# Reading a Predicted Interface: Redesigning a Minibinder Against ATP Synthase Epsilon Chain

The target is the ATP synthase epsilon chain from Eubacteriales.

Target sequence: MNMAELKSNQFNLVIISPERKFYNAPVERVTFRTTEGDLGVLKGHIPLTVGLSSGHCKIQIDANTTHIGVIHGGFAEIQPDQVTILVDAAEWPDEIDVERAKRRMRKAEEIISSPTSGDLAIKRARYSMLKQMARIEVSSMKEGSSYRGEFLADEES

Starting binder: GLTPEEKEKIAKRKEALAVATRLIDALVEFINAPTPETEKALKERLEELEKASKKLDEEFKELMRKFLKSQRKTYEAYKNQ

Folding the sequences together gives this model.
Amino acid sequence: MNMAELKSNQFNLVIISPERKFYNAPVERVTFRTTEGDLGVLKGHIPLTVGLSSGHCKIQIDANTTHIGVIHGGFAEIQPDQVTILVDAAEWPDEIDVERAKRRMRKAEEIISSPTSGDLAIKRARYSMLKQMARIEVSSMKEGSSYRGEFLADEES
Amino acid sequence: GLTPEEKEKIAKRKEALAVATRLIDALVEFINAPTPETEKALKERLEELEKASKKLDEEFKELMRKFLKSQRKTYEAYKNQ
């Protein structure tokens, strides 16, 4: 048996949004922001279901290759050999319109600071601010090569 | 652009995901404080997700079926403790 074809430290990672399959391949580690903080998952992690917040999602393929995206909301189903992440939205760095994210962040800030804003409007604005901050953070990390086309081309339906 | 059918499919998927997130919260609350009120809230979220899942396309319906099975298994484990 060839150890290089079946890395013993890998698990299957699937990240799906309502619009598309964002990622689908074996990895060594995935790290993402839960509602309780950051969580890093390796092969063999005990079964766990967690809710997600907005933040970067680091995908380590091997010791030399890491992809970074941003994910927003949803939940993760963690199993020892499989992690399935259903997200409200996900973006690669080159898909992020940074100037649009900055404009949305300013608009959210205006709503939060306005004396006439209701509680629901403020809650929605705070959520939007978290999303835009995560997008701006990921866009500034400037990691690696293009991730998008290569993985989607290898996906089975 | 997206067809009306694709927009509808995506909208239903988004609705089901929102319910699934509330279901997770309800299960955590039941585990932390197993009262008739937290159990009732959890059962309502389970039923709500079942109803939302019936409206999904087949791919997402299967994802939600697996998720629901996992959540029910966890509920039964803690209910029997």

Every structure and every binding outcome below is a computed estimate drawn from predicted interfaces, and none of it has been measured in the lab.

## 1. Lys14Ile/Phe67Lys

Q: Is this binder a worse binder after Lys14Ile/Phe67Lys than the running best, here the starting design, is?

A: Yes, it is predicted to bind far worse, so the starting design remains the running best. Lys14, on the binder's helix 1, rests against the target's Pro18 and forms a salt bridge with the target's Glu19. Phe67, on helix 3, packs against the target's Phe75 and Glu77. With both mutations in place, the prediction no longer settles on a believable way for the two proteins to meet, so there are no new contacts to read. One likely reason is that isoleucine carries no charge to pair with Glu19. This mutant alone cannot say which mutation matters more.

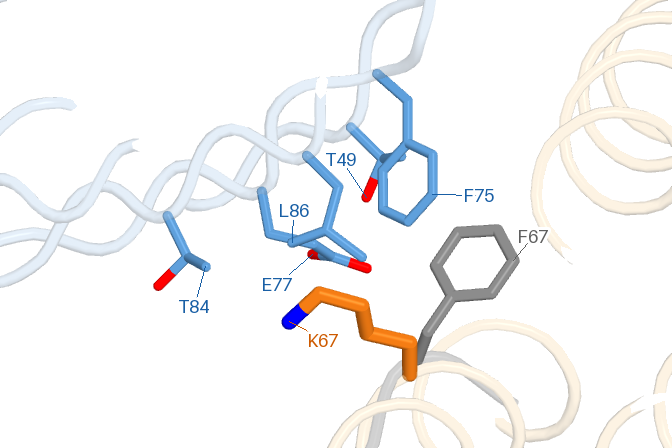
Close-up of Phe67Lys laid onto the starting design's pose, with the old side chain in gray, the new one in orange and the target's Thr49, Phe75, Glu77, Thr84 and Leu86 in blue. In every panel, a dashed line is a polar contact in that particular model; only those that persist from model to model count as bonds in the text.

## 2. Glu59Trp/Gln71Leu

Q: Is Glu59Trp/Gln71Leu tolerated without loss of affinity?

A: No, a large loss of affinity is predicted, and the running best does not change. Both positions are on helix 3. Glu59 forms a salt bridge with the target's Lys21, while Gln71 only grazes the target's Thr49 and Glu77. The mutant gives no dependable binding pose. Tryptophan is large and uncharged, so it cannot replace the charge pairing with Lys21, which may be part of the problem. The share owed to Gln71Leu remains unknown.

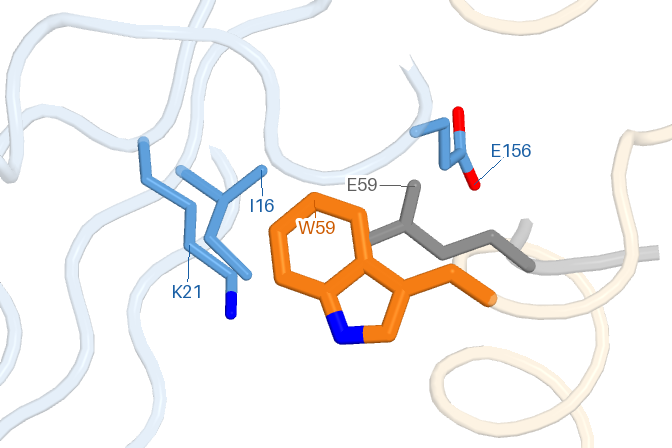
Close-up of Glu59Trp, with the target's Ile16, Lys21 and Glu156.

## 3. Lys14Asp/Ala20Leu

Q: Would Lys14Asp/Ala20Leu leave the binder binding the target any differently from the running best?

A: Yes, more weakly according to the prediction, by a plain margin, and the starting design is kept. Both mutations are on helix 1. Lys14 loses its contacts with the target's Pro18 and Glu19, and the aspartate that replaces it finds no lasting partner. Leu20 still packs against the target's Phe75, as Ala20 did. The binder also takes up a different pose, so the two interfaces are not directly comparable. Aspartate has the same negative charge as Glu19, and repulsion between them would fit the result, though Ala20Leu could also contribute.

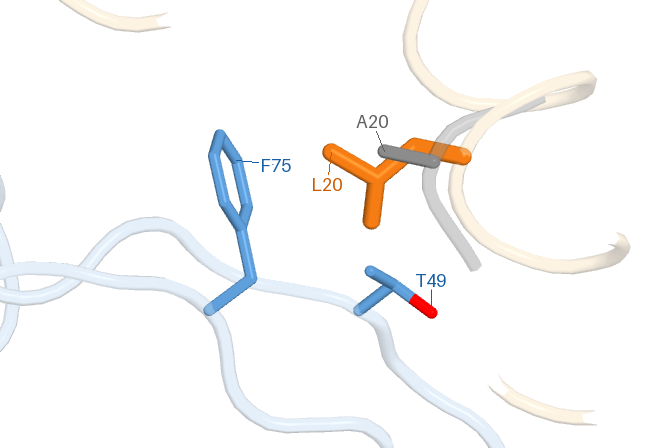
Close-up of Ala20Leu, with the old binder laid onto the new pose and the target's Thr49 and Phe75 drawn.

## 4. Ala16Val

Q: What is the net effect on binding when the running best is altered to give the Ala16Val variant?

A: No net effect is predicted, and the running best stays as it is. Residue 16 is on helix 1 but makes no steady contact with the target, either as alanine or as valine. The change adds a little hydrophobic bulk where there is no target surface to meet it, which probably explains why so little happens.

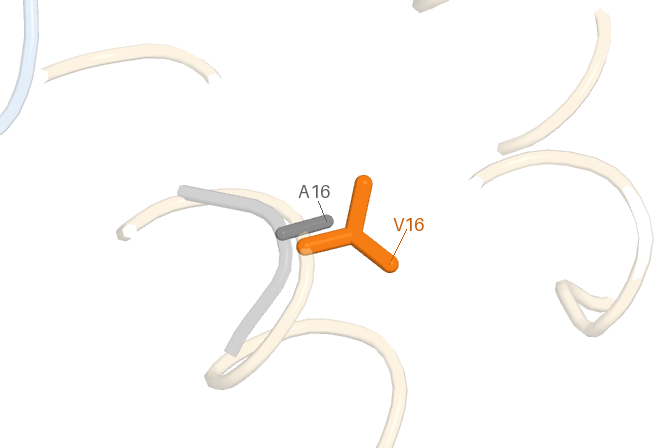
Close-up of Ala16Val, where no target residue is close enough to be drawn.

## 5. Thr21Val/Phe67Ala

Q: Is this binder a worse binder after Thr21Val/Phe67Ala than the running best is?

A: No, it is predicted to bind better, and both mutations are carried forward in a new running best. On helix 1, Thr21 has only a glancing contact with the target's Gly74, whereas Val21 packs against it. On helix 3, the smaller Ala67 still touches the target's Phe75 but gives up Phe67's contact with Glu77. Nearby, the binder's Leu68 now packs on Phe75 and its Gln71 on Thr49. Perhaps removing a bulky ring lets these neighbors come closer. The two mutations arrive together, so the gain cannot be divided between them.

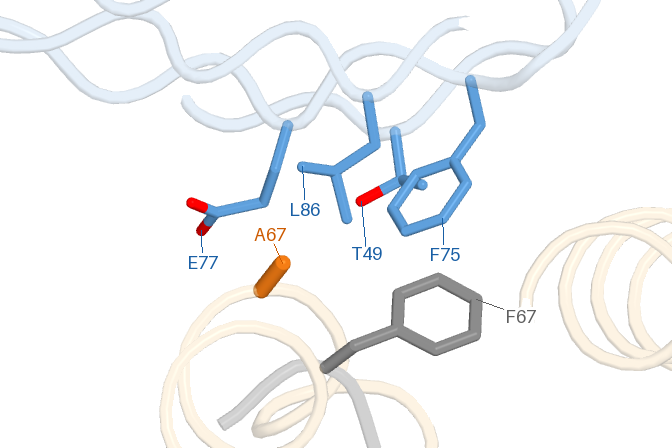
Close-up of Phe67Ala, with the target's Thr49, Phe75, Glu77 and Leu86.

## 6. Ile24Glu/Phe60Met

Q: Is Ile24Glu/Phe60Met tolerated without loss of affinity?

A: No, the predicted loss is large, and the mutant is set aside. Ile24, on helix 1, packs against the target's Thr49 and Phe75. Glu24 keeps Thr49 but loses Phe75, and the binder's Gln71 loses its hydrogen bond to Thr49. There are gains too: on helix 3, Met60 packs on the target's Ile16, where Phe60 touched Ile16, Ser17 and Pro18 only lightly, and Ala67 reaches Thr84 and Leu86. A charged side chain is a poor match for the aromatic Phe75, which may outweigh those gains. The effect of Phe60Met is not isolated.

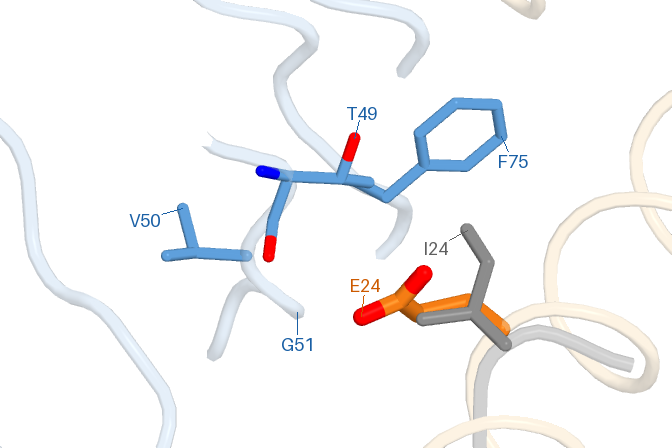
Close-up of Ile24Glu, with the target's Thr49, Val50, Gly51 and Phe75.

## 7. Lys14Ile

Q: Would Lys14Ile on its own leave the binder binding the target any differently from the running best?

A: Yes, far more weakly by prediction, and the running best stands. Lys14 again starts out packed on the target's Pro18 and paired with Glu19. With isoleucine there, no convincing pose emerges. Since this is the only mutation, the predicted loss belongs to position 14. Isoleucine could still offer a hydrophobic surface to Pro18, but it has no positive charge for Glu19, and that is the likeliest fault.

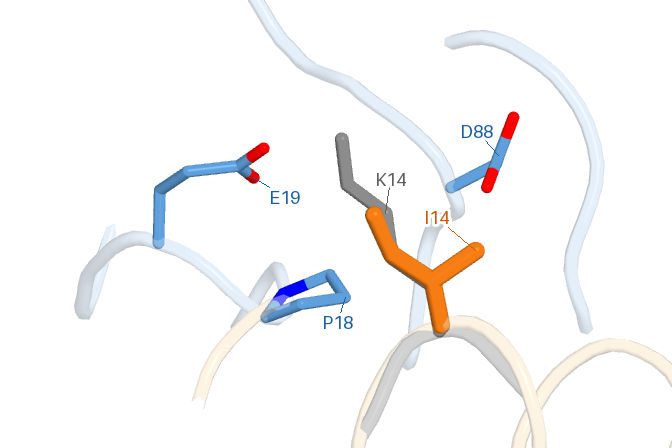
Close-up of Lys14Ile laid onto the earlier design's pose, with the target's Pro18, Glu19 and Asp88.

## 8. Lys14His/Phe60Ile

Q: What is the net effect on binding when the running best is altered to give the Lys14His/Phe60Ile variant?

A: A large net loss in predicted binding, so neither mutation is kept. The contacts alone would not suggest this. His14 still packs on the target's Pro18 and gains hydrogen bonds to Glu19 and Asp88, in place of the lysine's salt bridge. On helix 3, Ile60 packs on Ile16, which Phe60 only brushed. The binder's Ile24 adds a contact with Val50 and its Leu63 one with Thr84, while its Leu68 lets go of Phe75. That last loss seems small beside the drop, and the contact picture leaves the result largely unexplained.

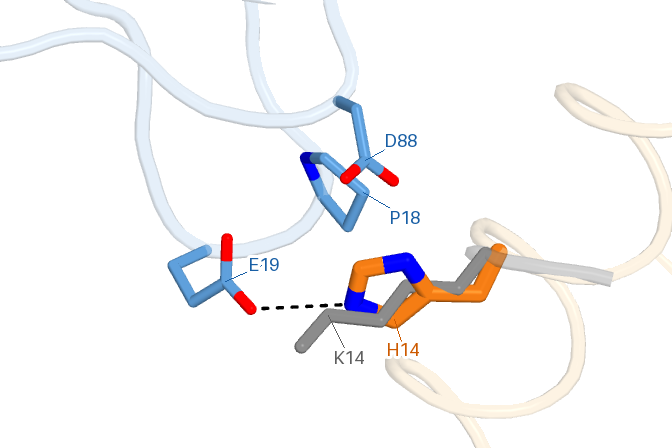
Close-up of Lys14His, with the target's Pro18, Glu19 and Asp88.

## 9. Ile10Gly/Phe60Pro

Q: Is this binder a worse binder after Ile10Gly/Phe60Pro than the running best is?

A: Yes, it is predicted to bind far worse, and the running best is unchanged. Ile10, on helix 1, packs against the target's Pro18 and Glu19. Phe60, on helix 3, has light contacts with Ile16, Ser17 and Pro18. The mutant yields no pose worth trusting. Glycine has no side chain to cover Pro18, and proline is generally disruptive within a helix, so either mutation could plausibly do harm. This pair does not tell them apart.

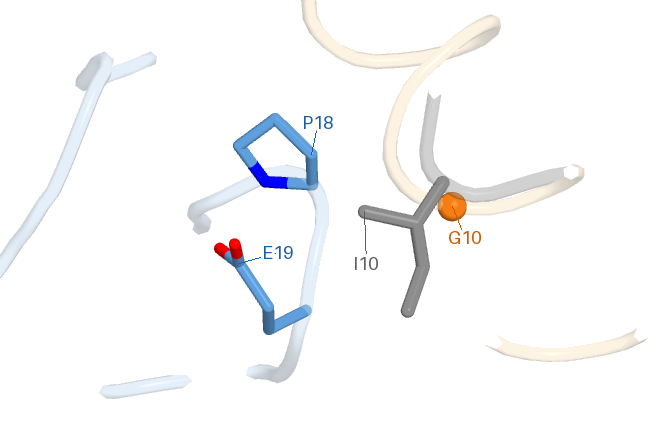
Close-up of Ile10Gly laid onto the earlier design's pose, with the target's Pro18 and Glu19.

## 10. Ile24Tyr/Ala67Arg

Q: Is Ile24Tyr/Ala67Arg tolerated without loss of affinity?

A: No, affinity is predicted to fall a long way, and the running best holds. The new side chains do find partners. Tyr24, on helix 1, packs on the target's Thr49, Val50 and Gly51 and hydrogen-bonds to the backbone of Gly51, though it gives up Ile24's contact with Phe75. Arg67, on helix 3, stays against Phe75 and adds packing and a salt bridge with Glu77. Meanwhile the binder's Leu17 and Leu68 both lose Phe75, and Gln71 loses its hydrogen bond to Thr49. It may be that the new polar contacts do not repay the hydrophobic cover lost from Phe75.

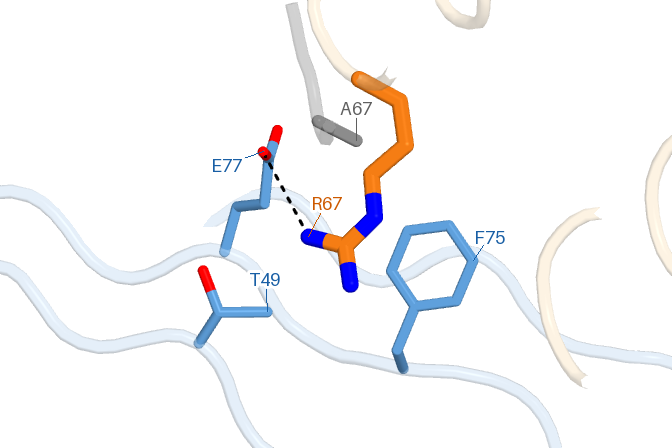
Close-up of Ala67Arg, with the old binder laid onto the new pose and the target's Thr49, Phe75 and Glu77 drawn.

## 11. Arg13Glu/Gln71Lys

Q: Would Arg13Glu/Gln71Lys leave the binder binding the target any differently from the running best?

A: Yes, much more weakly in the model's estimate, and the mutant is not adopted. Arg13, on helix 1, packs on the target's Pro18, and its side chain hydrogen-bonds to that residue's backbone. Gln71, on helix 3, packs on and hydrogen-bonds to Thr49. With both replaced, the predicted complex is too uncertain to interpret. Glutamate reverses the charge at position 13, close to the target's acidic Glu19, which could be unfavorable. Gln71Lys may matter as well.

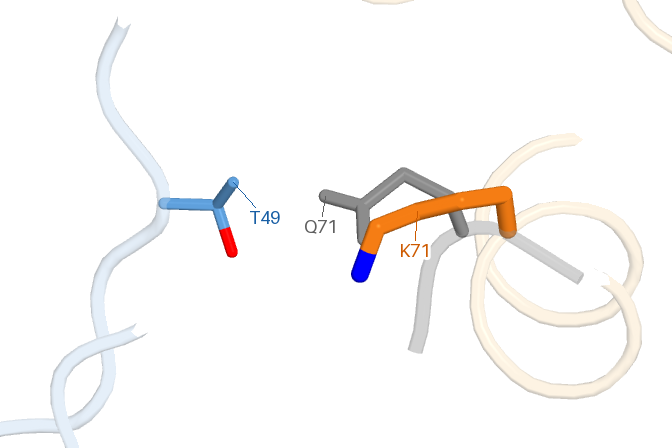
Close-up of Gln71Lys laid onto the earlier design's pose, with the target's Thr49.

## 12. Lys14Asn

Q: What is the net effect on binding when the running best is altered to give the Lys14Asn variant?

A: A net loss in predicted binding, again a large one, so Lys14 stays. Here the pose can be read. Asn14 still packs against the target's Pro18, but the salt bridge with Glu19 is gone. Asparagine is polar but shorter than lysine and uncharged, so the missing charge pairing is the natural suspect. With no second mutation, the loss belongs to this position.

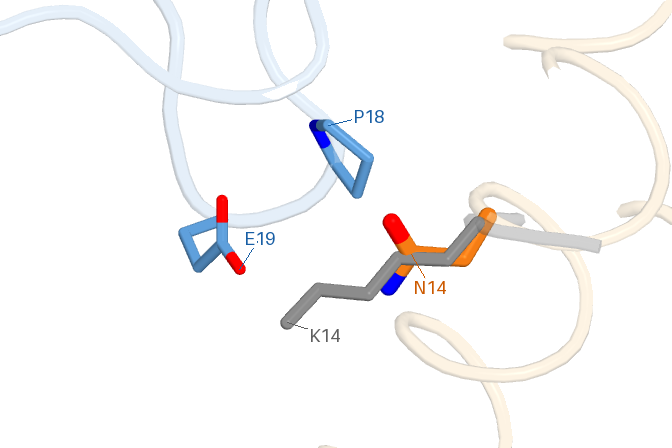
Close-up of Lys14Asn, with the target's Pro18 and Glu19.

## 13. Lys14Leu/Ala20His

Q: Is this binder a worse binder after Lys14Leu/Ala20His than the running best is?

A: Yes, far worse by prediction, and the running best carries on unaltered. Both mutations are on helix 1, where Lys14 meets the target's Pro18 and Glu19 and Ala20 packs on Phe75. The mutant has no reliable pose, so what the new side chains do is unknown. Leucine, like isoleucine, cannot offer Glu19 a positive charge. Histidine is also larger and more polar than the alanine it replaces, and its contribution is not separated here.

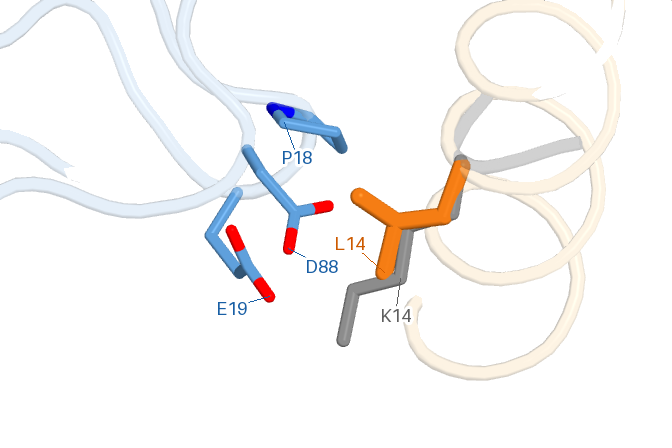
Close-up of Lys14Leu laid onto the earlier design's pose, with the target's Pro18, Glu19 and Asp88.

## 14. Phe60Tyr

Q: Is Phe60Tyr tolerated without loss of affinity?

A: Yes, and predicted affinity even improves, so Tyr60 joins Val21 and Ala67 in the new running best. Phe60, on helix 3, has light contacts with the target's Ile16, Ser17 and Pro18. Tyr60 is no more firmly engaged, with light contacts to Ile16 and Leu86. The clearer change is close by, where the binder's Met64 now packs on Phe75. Tyrosine keeps the aromatic ring and adds a hydroxyl, which may suit this partly polar edge, but the contacts only hint at why the mutant does better.

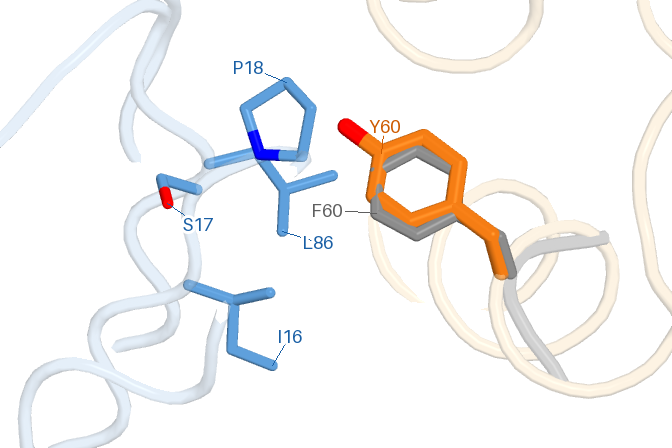
Close-up of Phe60Tyr, with the target's Ile16, Ser17, Pro18 and Leu86.

## 15. Arg13Glu/Gln71His

Q: Would Arg13Glu/Gln71His leave the binder binding the target any differently from the running best?

A: Yes, far more weakly, the prediction says, and the running best remains in place. Arg13 begins with its packing and hydrogen bond at the target's Pro18, and Gln71 with its packing and hydrogen bond at Thr49. Once both are changed, no pose can be relied on. The reversed charge at position 13 is again a reasonable suspect, but position 71 has changed too, so the blame stays shared.

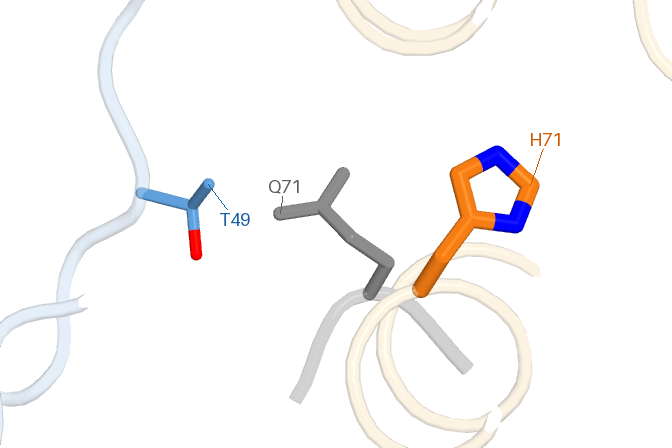
Close-up of Gln71His laid onto the earlier design's pose, with the target's Thr49.

## 16. Arg13Ser/Ala20Gln

Q: What is the net effect on binding when the running best is altered to give the Arg13Ser/Ala20Gln variant?

A: A large net loss in predicted binding, and both mutations on helix 1 are dropped. Ser13 still packs on the target's Pro18 but lacks Arg13's hydrogen bond to the backbone there. Gln20 stays against Phe75, as Ala20 did. Elsewhere, the binder's Leu63 gains Leu86 and its Leu68 loses Phe75. Serine is much shorter than arginine, which may explain the missing hydrogen bond. Whether that accounts for the whole drop is unclear.

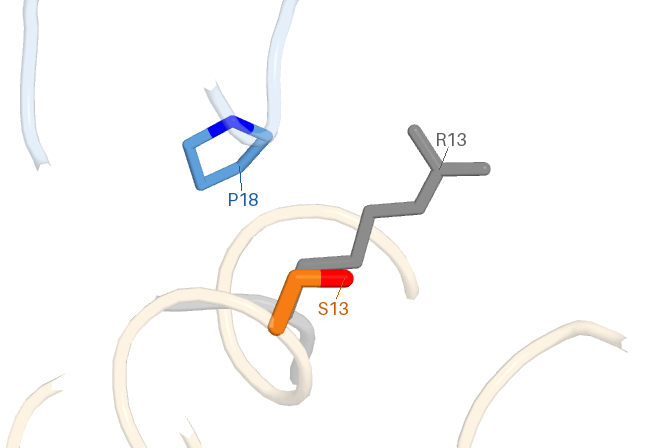
Close-up of Arg13Ser, with the target's Pro18.

## 17. Leu2Tyr/Arg45Leu

Q: Is this binder a worse binder after Leu2Tyr/Arg45Leu than the running best is?

A: No, it is predicted to bind better, and both mutations enter the running best. Leu2, in the loop before helix 1, has no steady contact with the target, while Tyr2 packs against Glu19. Residue 45, on helix 2, touches nothing on the target before or after. There are costs: Lys14 no longer forms its salt bridge with Glu19, and Ala20 leaves Phe75. Tyrosine's larger, aromatic side chain probably helps it reach a surface that leucine does not, but the pair was tested together and the credit stays open.

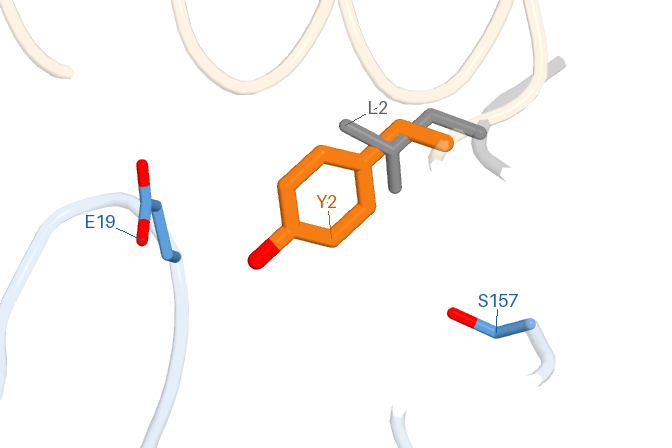
Close-up of Leu2Tyr, with the target's Glu19 and Ser157.

## The best design

The overall best is this last mutant, predicted to bind far better than the starting design. It carries Leu2Tyr, Thr21Val, Arg45Leu, Phe60Tyr and Phe67Ala.

Final binder: GYTPEEKEKIAKRKEALAVAVRLIDALVEFINAPTPETEKALKELLEELEKASKKLDEEYKELMRKALKSQRKTYEAYKNQ

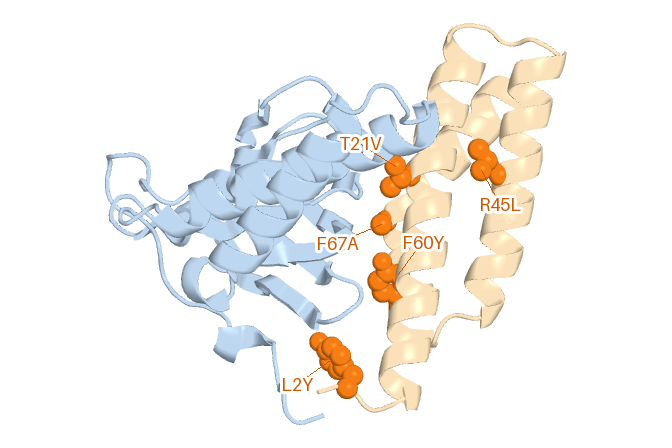
The whole final complex, with the target in pale blue, the binder in pale orange and the side chains that differ from the start as orange spheres.

## What this target wants from a binder

The predictions favor a binder that covers the target's Phe75 with hydrophobic side chains and meets its Pro18–Glu19 loop with long, positively charged ones.

Around Phe75, the final design uses Leu17, Ile24, Met64, Ala67 and Leu68. Ile24 looks worth keeping, since glutamate and tyrosine both came with large predicted losses, though each had a partner mutation. Small Ala67 arrived with a gain, and Val21 beside it packs on the target's Gly74.

At the loop, Lys14 is the clearest lesson. Isoleucine and asparagine each fail there alone, and aspartate, histidine and leucine fail in pairs. Yet the final design keeps the lysine without its salt bridge to Glu19, so that bond cannot be the whole story. Arg13 and Ile10 also belong here: glutamate or serine at 13, and glycine at 10, appear only in losing pairs. Tyr2 may add useful contact with Glu19.

On helix 3, tyrosine at position 60 is favored on its own evidence, while methionine, isoleucine and proline appear only in losing pairs. Keeping Glu59 opposite the target's Lys21 and Gln71 opposite Thr49 is the cautious choice, because every replacement tried came with a loss, always alongside another mutation.

The things to avoid are removing the lysine at 14, putting negative charge near Glu19, and trading cover over Phe75 for new polar contacts. Positions that do not touch the target, such as 16, seem to offer little either way.